# Editing a nanobody against the protease Prp

A histidine stood out at one edge of the binding site, on a strand beside a helix lined with small and aliphatic side chains. The target was Prp, a ribosomal-processing cysteine protease from Lapidilactobacillus, and the binder was a nanobody. All structures and binding outcomes here were computed, and none was measured.

Target sequence: MIQVVLHHEGDLTTPIDGYRIYGHANYAEKGQDIVCAAVSVLSVTITDELEAPIIESHSDNTLGVTQFKDCPENRVLINALEHGLRSIQRDYGGFIAVNDATGGW

Starting nanobody: QVQLQESGGGLVQSGGSLRLSCAASRNIEDYLSIGWYRQAPGNQRELVASIYSSGATDYVDSVKGRFTISRDIAENTVYLQMNSLNPEDTAVYYCKGAAGFFFAALNYWGKGTQVTVSS

The predicted pose of the binder on its target:
């Protein structure tokens, strides 16, 4: 199962200020996993477009991003990321879990 | 933190040679590809050469036979050997690494090194 943590700067009504994605969907065989494919393309594309992100972790199945600039452009990108990840979870809920965090990660 | 750091740029006369180095802070084998790009004033950044994790290489036509990309896994470094340089090769040369995340790759760019070829 892919684990997604969306971190909020205050309570759950405040903006997302970081995200962590790790694990494996195990939806299909390696090279055929449409859940892993959807998550990776969405998250990497958004991460590449962010203004001033800190990539805190990165491996073949791990991506952690924090401390990106608080600006309207980044807010739009992060809203798109959240919407896309929750949409994937809606249709593939056994293979991806999207959770919210506040305070410590 | 610096992921990729270029060196070896400078001033050289037409017909001369330079060797650029791109030192990686993480294991060079963690990249799906590492490549060299260049940008001359007023132009867009263009691909020059790439080396893939398989060892396969690719070159833009204008540098074939003159430039050679290679890597040294033990030194964690990618090289661009540039021979028979001409003034049209004058540009800032950038190292780019593509590191995988499932089916996508996140791109890391170096800060660039200036190459100036005088006639």
């Amino acid at each position: 199962m892919i684990q997604v943590v969306l971190h909020h700067e205050g309570d759950l009504t405040t903006p997302i200020d970081g995200y962590r994605i790790y694990g494996h969907a195990n939806y299909a065989e390696k090279g055929q996993d449409i859940v892993c494919a959807a998550v990776s393309v969405l998250s990497v594309t958004i991460t590449d477009e962010l203004e001033a992100p800190i990539i805190e972790s990165h491996s073949d199945n791990t991506l952690g991003v924090t401390q990106f600039k608080d600006c309207p452009e980044n807010r739009v990108l992060i809203n798109a990321l959240e919407h896309g990840l929750r949409s994937i979870q809606r249709d593939y809920g056994g293979f991806i879990a999207v959770n919210d965090a506040t305070g410590g990660w | 933190q610096v992921q990729l750091q270029e060196s070896g740029g400078g001033l050289v006369q037409s017909g001369g040679s330079l060797r650029l180095s791109c030192a990686a802070s993480r294991n060079i084998e963690d990249y799906l590809s590492i490549g060299w790009y260049r940008q001359a004033p007023g132009n867009q950044r263009e691909l020059v050469a790439s080396i893939y994790s398989s060892g396969a290489t690719d070159y833009v036509d204008s540098v074939k036979g003159r430039f050679t990309i290679s890597r040294d896994i033990a030194e964690n470094t990618v090289y661009l050997q540039m021979n028979s340089l001409n003034p049209e090769d004058t540009a800032v040369y950038y190292c780019k690494g593509a590191a995988g995340f499932f089916f996508a790759a996140l791109n890391y760019w170096g800060k660039g090194t200036q190459v100036t070829v005088s006639s």

Numbering is sequential along each chain, with no antibody scheme applied. The histidine, target H58, made hydrogen bonds with binder R26 in CDR1 and with A99, G100 and Y108 in CDR3. Binder F101, F102, F103, A104 and L106 lay along the helix containing target C36 through D48. Each step edited the parent, the best design up to that point.

## Step 1: A104->V

Per the model, A104->V probably impaired recognition of the target. The CDR3 alanine had rested against target S40, V41 and V44, and the variant could not be placed with confidence. Valine's branch next to the backbone may have fitted poorly against the helix.

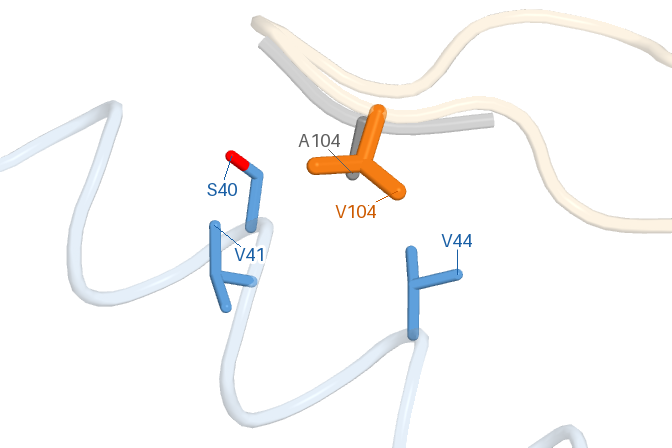
Binder A104->V beside target S40, V41 and V44, with the old side chain gray, the new one orange and target residues blue. In every panel, a dashed line is a polar contact in that particular model; the description keeps to bonds found in a majority of the models.

## Step 2: I34->M, D58->E, A104->Y

With I34->M, D58->E and A104->Y in place, predicted binding fell. Binder I34 in CDR1 and D58 in CDR2 had no consistent target contact, while A104 faced the helix. No reliable pose emerged, and the contacts did not reveal which edit was responsible.

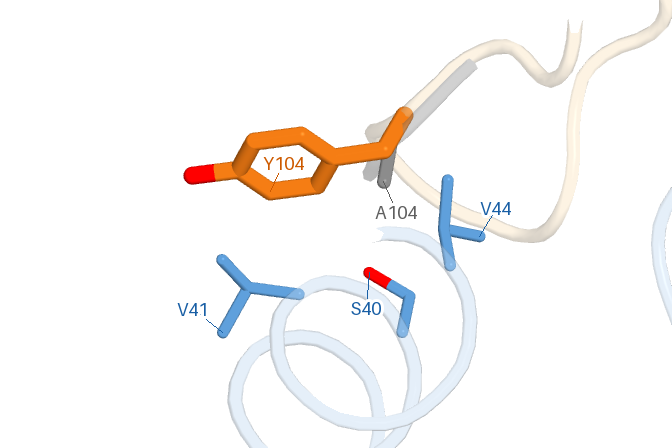
Binder A104->Y near target S40, V41 and V44.

## Step 3: F103->N, A105->L, L106->K

The combination F103->N, A105->L and L106->K gave a much looser predicted binder than the parent, with no dependable pose. F103 had covered target G31, D33, C36 and A37, A105 had grazed V44 and D48, and L106 had lain against V44, T47, D48, I55 and H58. Making two hydrophobic contact residues polar plausibly cost packing.

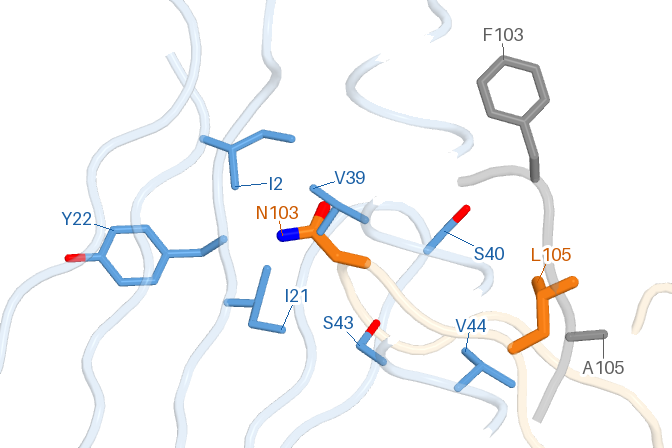
Binder F103->N and A105->L, overlaid on the parent's pose, near target V39, S40, S43 and V44.

## Step 4: A99->I, F103->M, A105->I

The A99->I, F103->M, A105->I variant was predicted to bind worse. It put branched side chains at A99, whose backbone bonded to target H58, and at the lightly engaged A105, while swapping the ring by target C36 for a flexible chain. Its placement was uncertain, and the effects could not be separated.

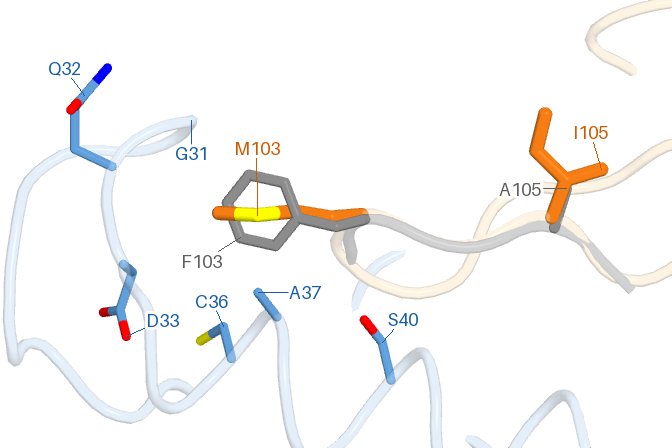
Binder F103->M and A105->I with target G31, D33, C36, A37 and S40.

## Step 5: A99->T, F101->Y, F102->Q

According to the model, A99->T, F101->Y and F102->Q probably impaired recognition severely. F101 had nestled among target I21, S40, V44, N61, T62 and L63, and F102 against H24, C36, S40 and N61. All three replacements added polar groups, which are costly to bury without partners, possibly explaining why no convincing complex formed.

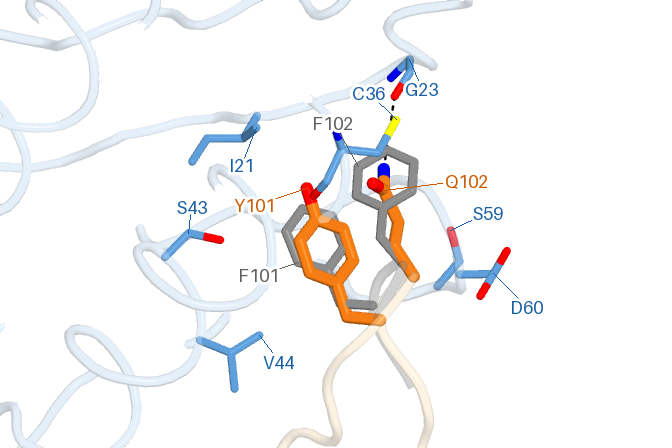
Binder F101->Y and F102->Q among target I21, C36, S43, V44 and D60.

## Step 6: F101->S, A104->S, L106->I

With F101->S, A104->S and L106->I, computed binding dropped sharply and the pose became unreliable. All three positions had touched target V44. Serine could hardly fill the space of the F101 ring, though the hydroxyl at 104 and the reshaped side chain at 106 may also have contributed.

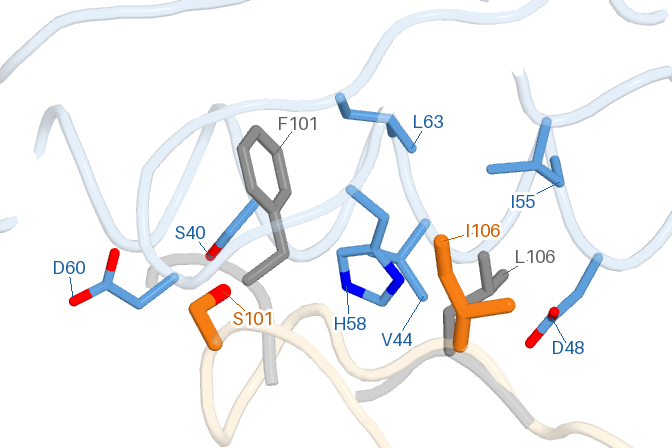
Binder F101->S and L106->I, overlaid on the parent's pose, with target S40, V44, I55 and L63.

## Step 7: A99->T, F103->H, Y108->H

Evaluated together, A99->T, F103->H and Y108->H made a far looser predicted binder. A99 and Y108 had both bonded to target H58, and F103 had packed by C36 and A37. The smaller, more polar histidine rings may have been poor substitutes, but no trustworthy pose was available to check.

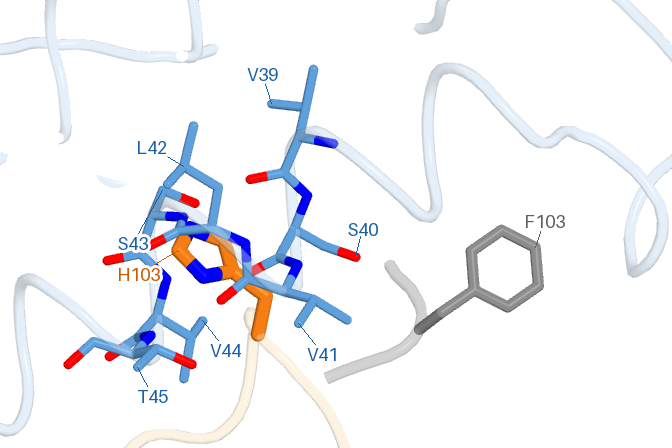
Binder F103->H, overlaid on the parent's pose, beside target V39, S40, V41 and V44.

## Step 8: F102->M, F103->L, A104->Y

The F102->M, F103->L, A104->Y variant was predicted to bind better, and it became the parent. M102 packed against target I2, C36 and V39 and kept its backbone bond to D60. L103 touched less than the ring had, resting on target A37 while keeping its backbone bond to S40. Y104 lay over target A37, S40 and V41.

The backbones of binder F101 and Y104 also gained bonds to target S40, and binder N107 gained one to D48. Two aliphatic side chains may have let the loop settle better along the helix, although no edit was isolated. A104->Y had also appeared in step 2, so tyrosine there was no guarantee of improvement.

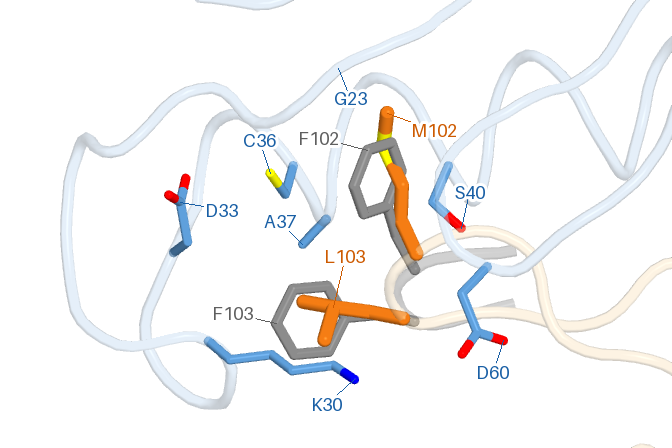
Binder F102->M and F103->L with target C36, A37, S40 and D60.

## Step 9: F101->Y, Y104->F, L106->R

Per the model, F101->Y, Y104->F and L106->R probably weakened recognition greatly, leaving no secure pose. The edits removed a hydroxyl over the helix, added one near target I21 and L63, and brought a charge to V44 and I55. Even with target D48 nearby, arginine may have suited that greasy surface poorly.

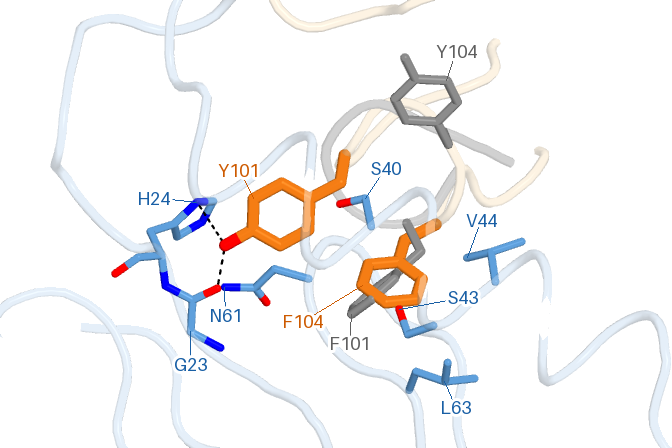
Binder F101->Y and Y104->F near target S40, V44, N61 and L63.

## Step 10: F101->Y, L106->F, Y108->D

Once F101->Y, L106->F and Y108->D were in place, expected binding fell steeply and the model could not settle on a pose. Both side chains flanking target V44 grew, and the ring against H58 was lost. Every variant carrying Y101 had fared badly, but always alongside other edits.

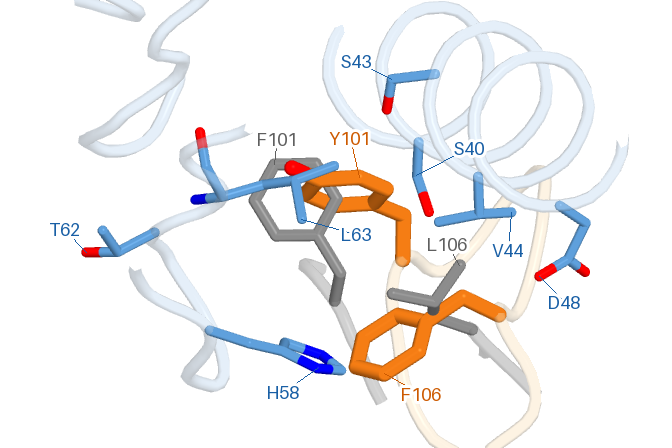
Binder F101->Y and L106->F, overlaid on the parent's pose, with target V44, D48, H58 and L63.

## Step 11: F101->M

Tested alone, F101->M produced a far looser predicted binder than the parent, with no credible placement. Methionine kept the hydrophobic character, so the pocket by target I21, V44 and L63 seemed to need the flat, rigid phenyl ring itself. That reading also fitted the serine and tyrosine variants.

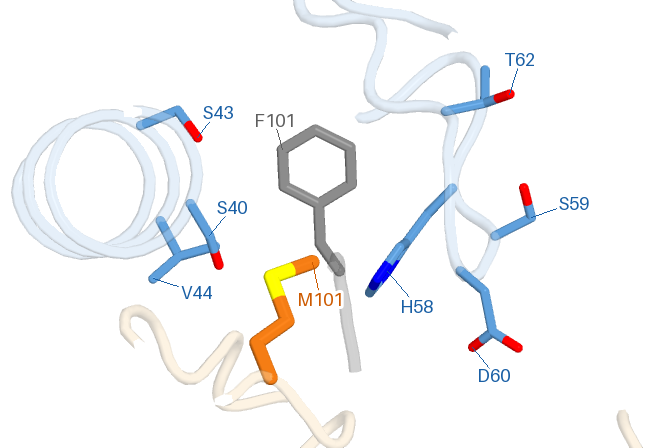
Binder F101->M, overlaid on the parent's pose, among target S40, S43, V44 and T62.

## Step 12: G100->D

The G100->D variant was computed to bind much worse. The glycine backbone had bonded to target H58, and with aspartate the pose was unresolved. The loop may have needed glycine's backbone freedom, or lacked room for a side chain.

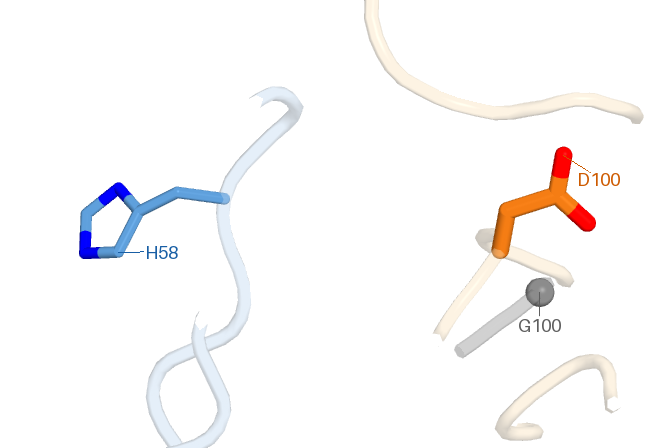
Binder G100->D beside target H58.

## Step 13: G100->Y, Y104->P, Y108->L

The model suggested that G100->Y, Y104->P and Y108->L badly impaired recognition. No firm pose remained. The glycine by target H58 became bulky, proline constrained a backbone that had bonded to S40, and leucine could not reproduce Y108's hydrogen bond to H58. Any of these might have been enough.

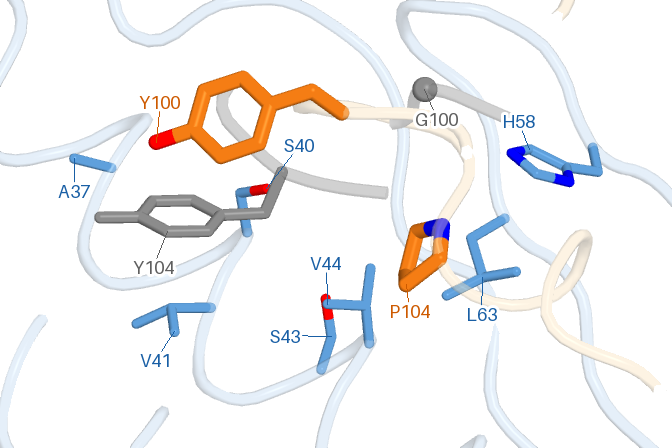
Binder G100->Y and Y104->P, overlaid on the parent's pose, with target S40, V41, V44 and H58.

## Step 14: L103->Q, N107->L, Y108->L

With L103->Q, N107->L and Y108->L, modelled binding fell a long way and the pose was lost. A polar group replaced the leucine on target A37, while the side chains bonding to D48 and H58 turned nonpolar. Chemistry was plausibly mismatched at both ends of this stretch.

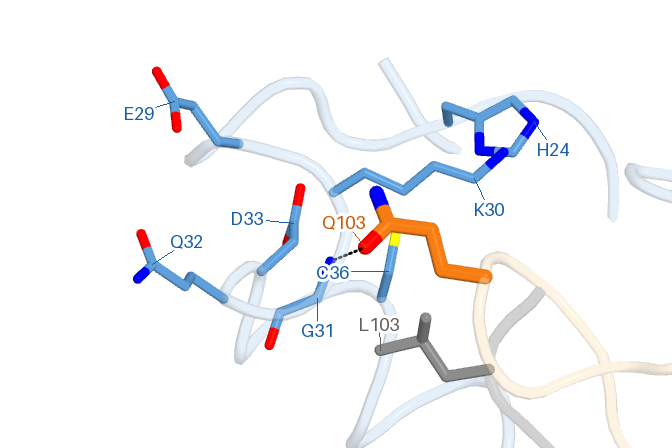
Binder L103->Q near target K30, G31, D33 and C36.

## Step 15: R26->I

The single edit R26->I gave a tighter predicted binder and was carried forward. The CDR1 arginine had bonded to the backbone of target H58, whereas isoleucine only brushed that residue. Binder V2 now packed against target I55 and S57 and made a backbone bond with I55.

This came despite F101 and Y104 losing their backbone bonds to target S40, and L106 losing contact with T47. The benefit was perhaps indirect, with the shorter side chain letting the nanobody's N-terminus reach the strand.

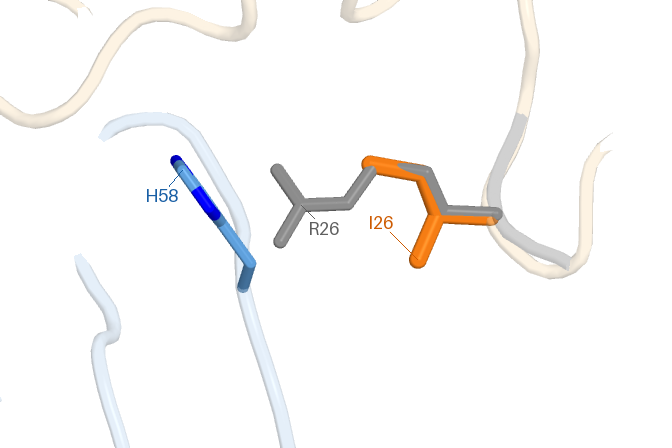
Binder R26->I by target H58, with the old binder overlaid on the new pose.

## Step 16: A99->L, Y104->A, L106->I

The A99->L, Y104->A, L106->I variant was expected to bind far worse. L99 kept its contacts with target H58, and A104 still touched S40, V41 and V44. I106 left target D48 but added T47, I55 and L63, and L103 gained C36. These local contacts did not explain the drop. Binder V2 lost its hold on target I55 and S57, which may have mattered more.

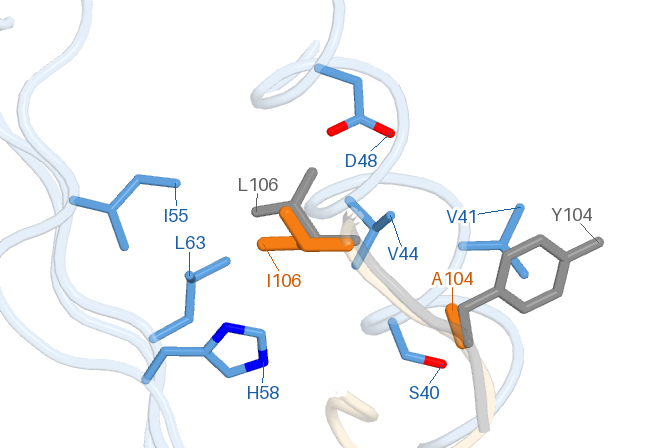
Binder L106->I and Y104->A with target S40, V41, V44, I55 and L63.

## Step 17: A99->W

Per the model, A99->W alone probably damaged recognition heavily. The alanine had sat against target H58 and bonded to it through the backbone, and the variant had no well-defined pose. The large indole probably could not fit this parent's arrangement.

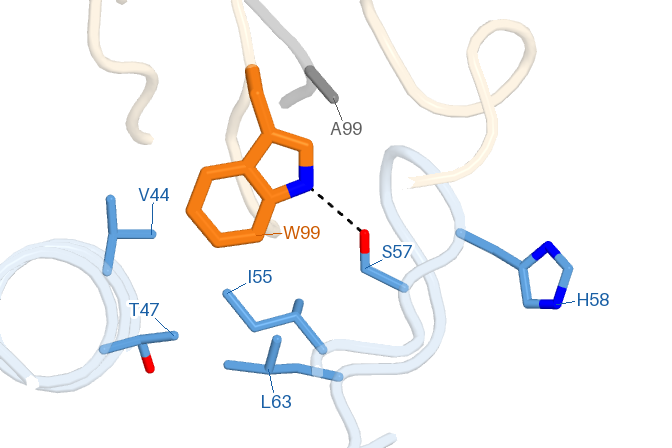
Binder A99->W with target V44, T47, S57, H58 and L63.

## Step 18: I26->F, L106->D, Y108->L

With I26->F, L106->D and Y108->L in place, predicted binding plunged and the placement was doubtful. I26 had only skimmed target H58, but L106 had packed against V44, D48 and H58, and Y108 against I55 and H58. An aspartate beside target D48 risked repulsion, and leucine at 108 again removed a hydrogen bond.

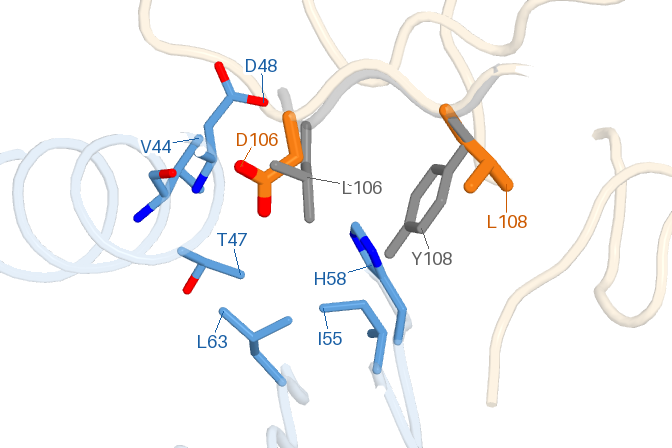
Binder L106->D and Y108->L, overlaid on the parent's pose, near target V44, D48, I55 and H58.

## Step 19: I26->R, E29->D, A99->W

Together, I26->R, E29->D and A99->W yielded a tighter predicted binder, which replaced the parent. The pose shifted. W99 gave up alanine's contacts with target H58 and packed among V44, T47, S57 and L63. The restored R26 bonded to the backbones of target D48 and L50 and lay against D48 and P53. D29 just grazed target I55, where E29 had made no steady contact.

Binder V2 left the strand, while Q1 bonded to target D48 and E49. Since tryptophan alone had been harmful in step 17, its fit apparently depended on one or both CDR1 edits and the new pose.

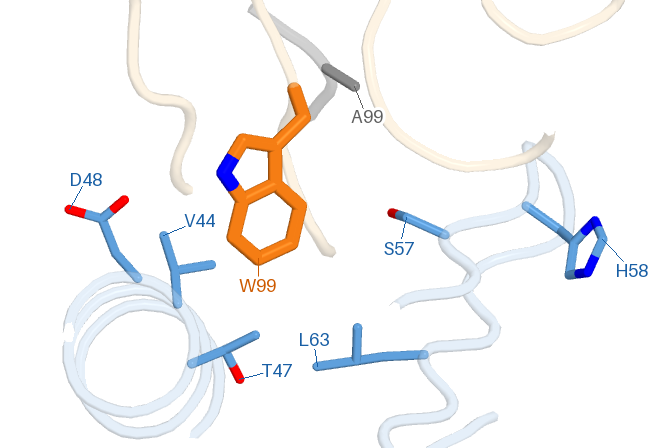
Binder A99->W among target V44, T47, D48, S57, H58 and L63.

## The resulting design

The step 19 design was the best overall. It differed from the start by E29->D, A99->W, F102->M, F103->L and A104->Y. It was predicted to bind far better than the start, although confidence in its interface was only moderate.

Final nanobody: QVQLQESGGGLVQSGGSLRLSCAASRNIDDYLSIGWYRQAPGNQRELVASIYSSGATDYVDSVKGRFTISRDIAENTVYLQMNSLNPEDTAVYYCKGAWGFMLYALNYWGKGTQVTVSS

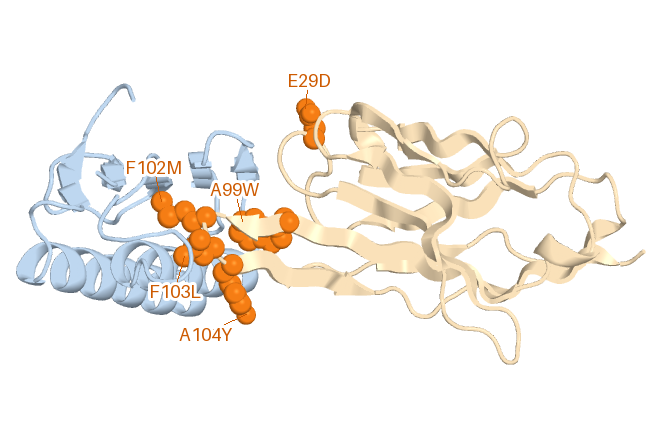
The whole final complex, with the target pale blue, the binder pale orange and side chains differing from the start as orange spheres.

## What the target wanted

The predictions favored a hydrophobic CDR3 laid along the helix and the neighboring strands. The best-supported requirements were phenylalanine at binder 101, against target I21 and L63, and glycine at 100, whose backbone ended up bonded to S57. Methionine at 102, leucine at 103 and tyrosine at 104 worked as a set, covering target I2, C36, A37, V39 and V41, with the backbones of 101, 103 and 104 bonding to S40. Leucine at 106 stayed against target V44, and tyrosine at 108 supplied a ring and a hydrogen bond, ultimately to D48.

Two positions depended on context. Tryptophan at binder 99 was favored only alongside R26 and D29. Isoleucine at 26 was preferred in the earlier pose, whereas arginine reached the target backbone at D48 and L50 in the shifted one. That pose also left binder D30 near the like-charged target E56, a possible liability.

The predictions argued against replacing F101 or G100, and against valine at 104. Polar or charged side chains at 102, 103 and 106, and removal of Y108, were also disfavored, though that evidence came only from combined edits.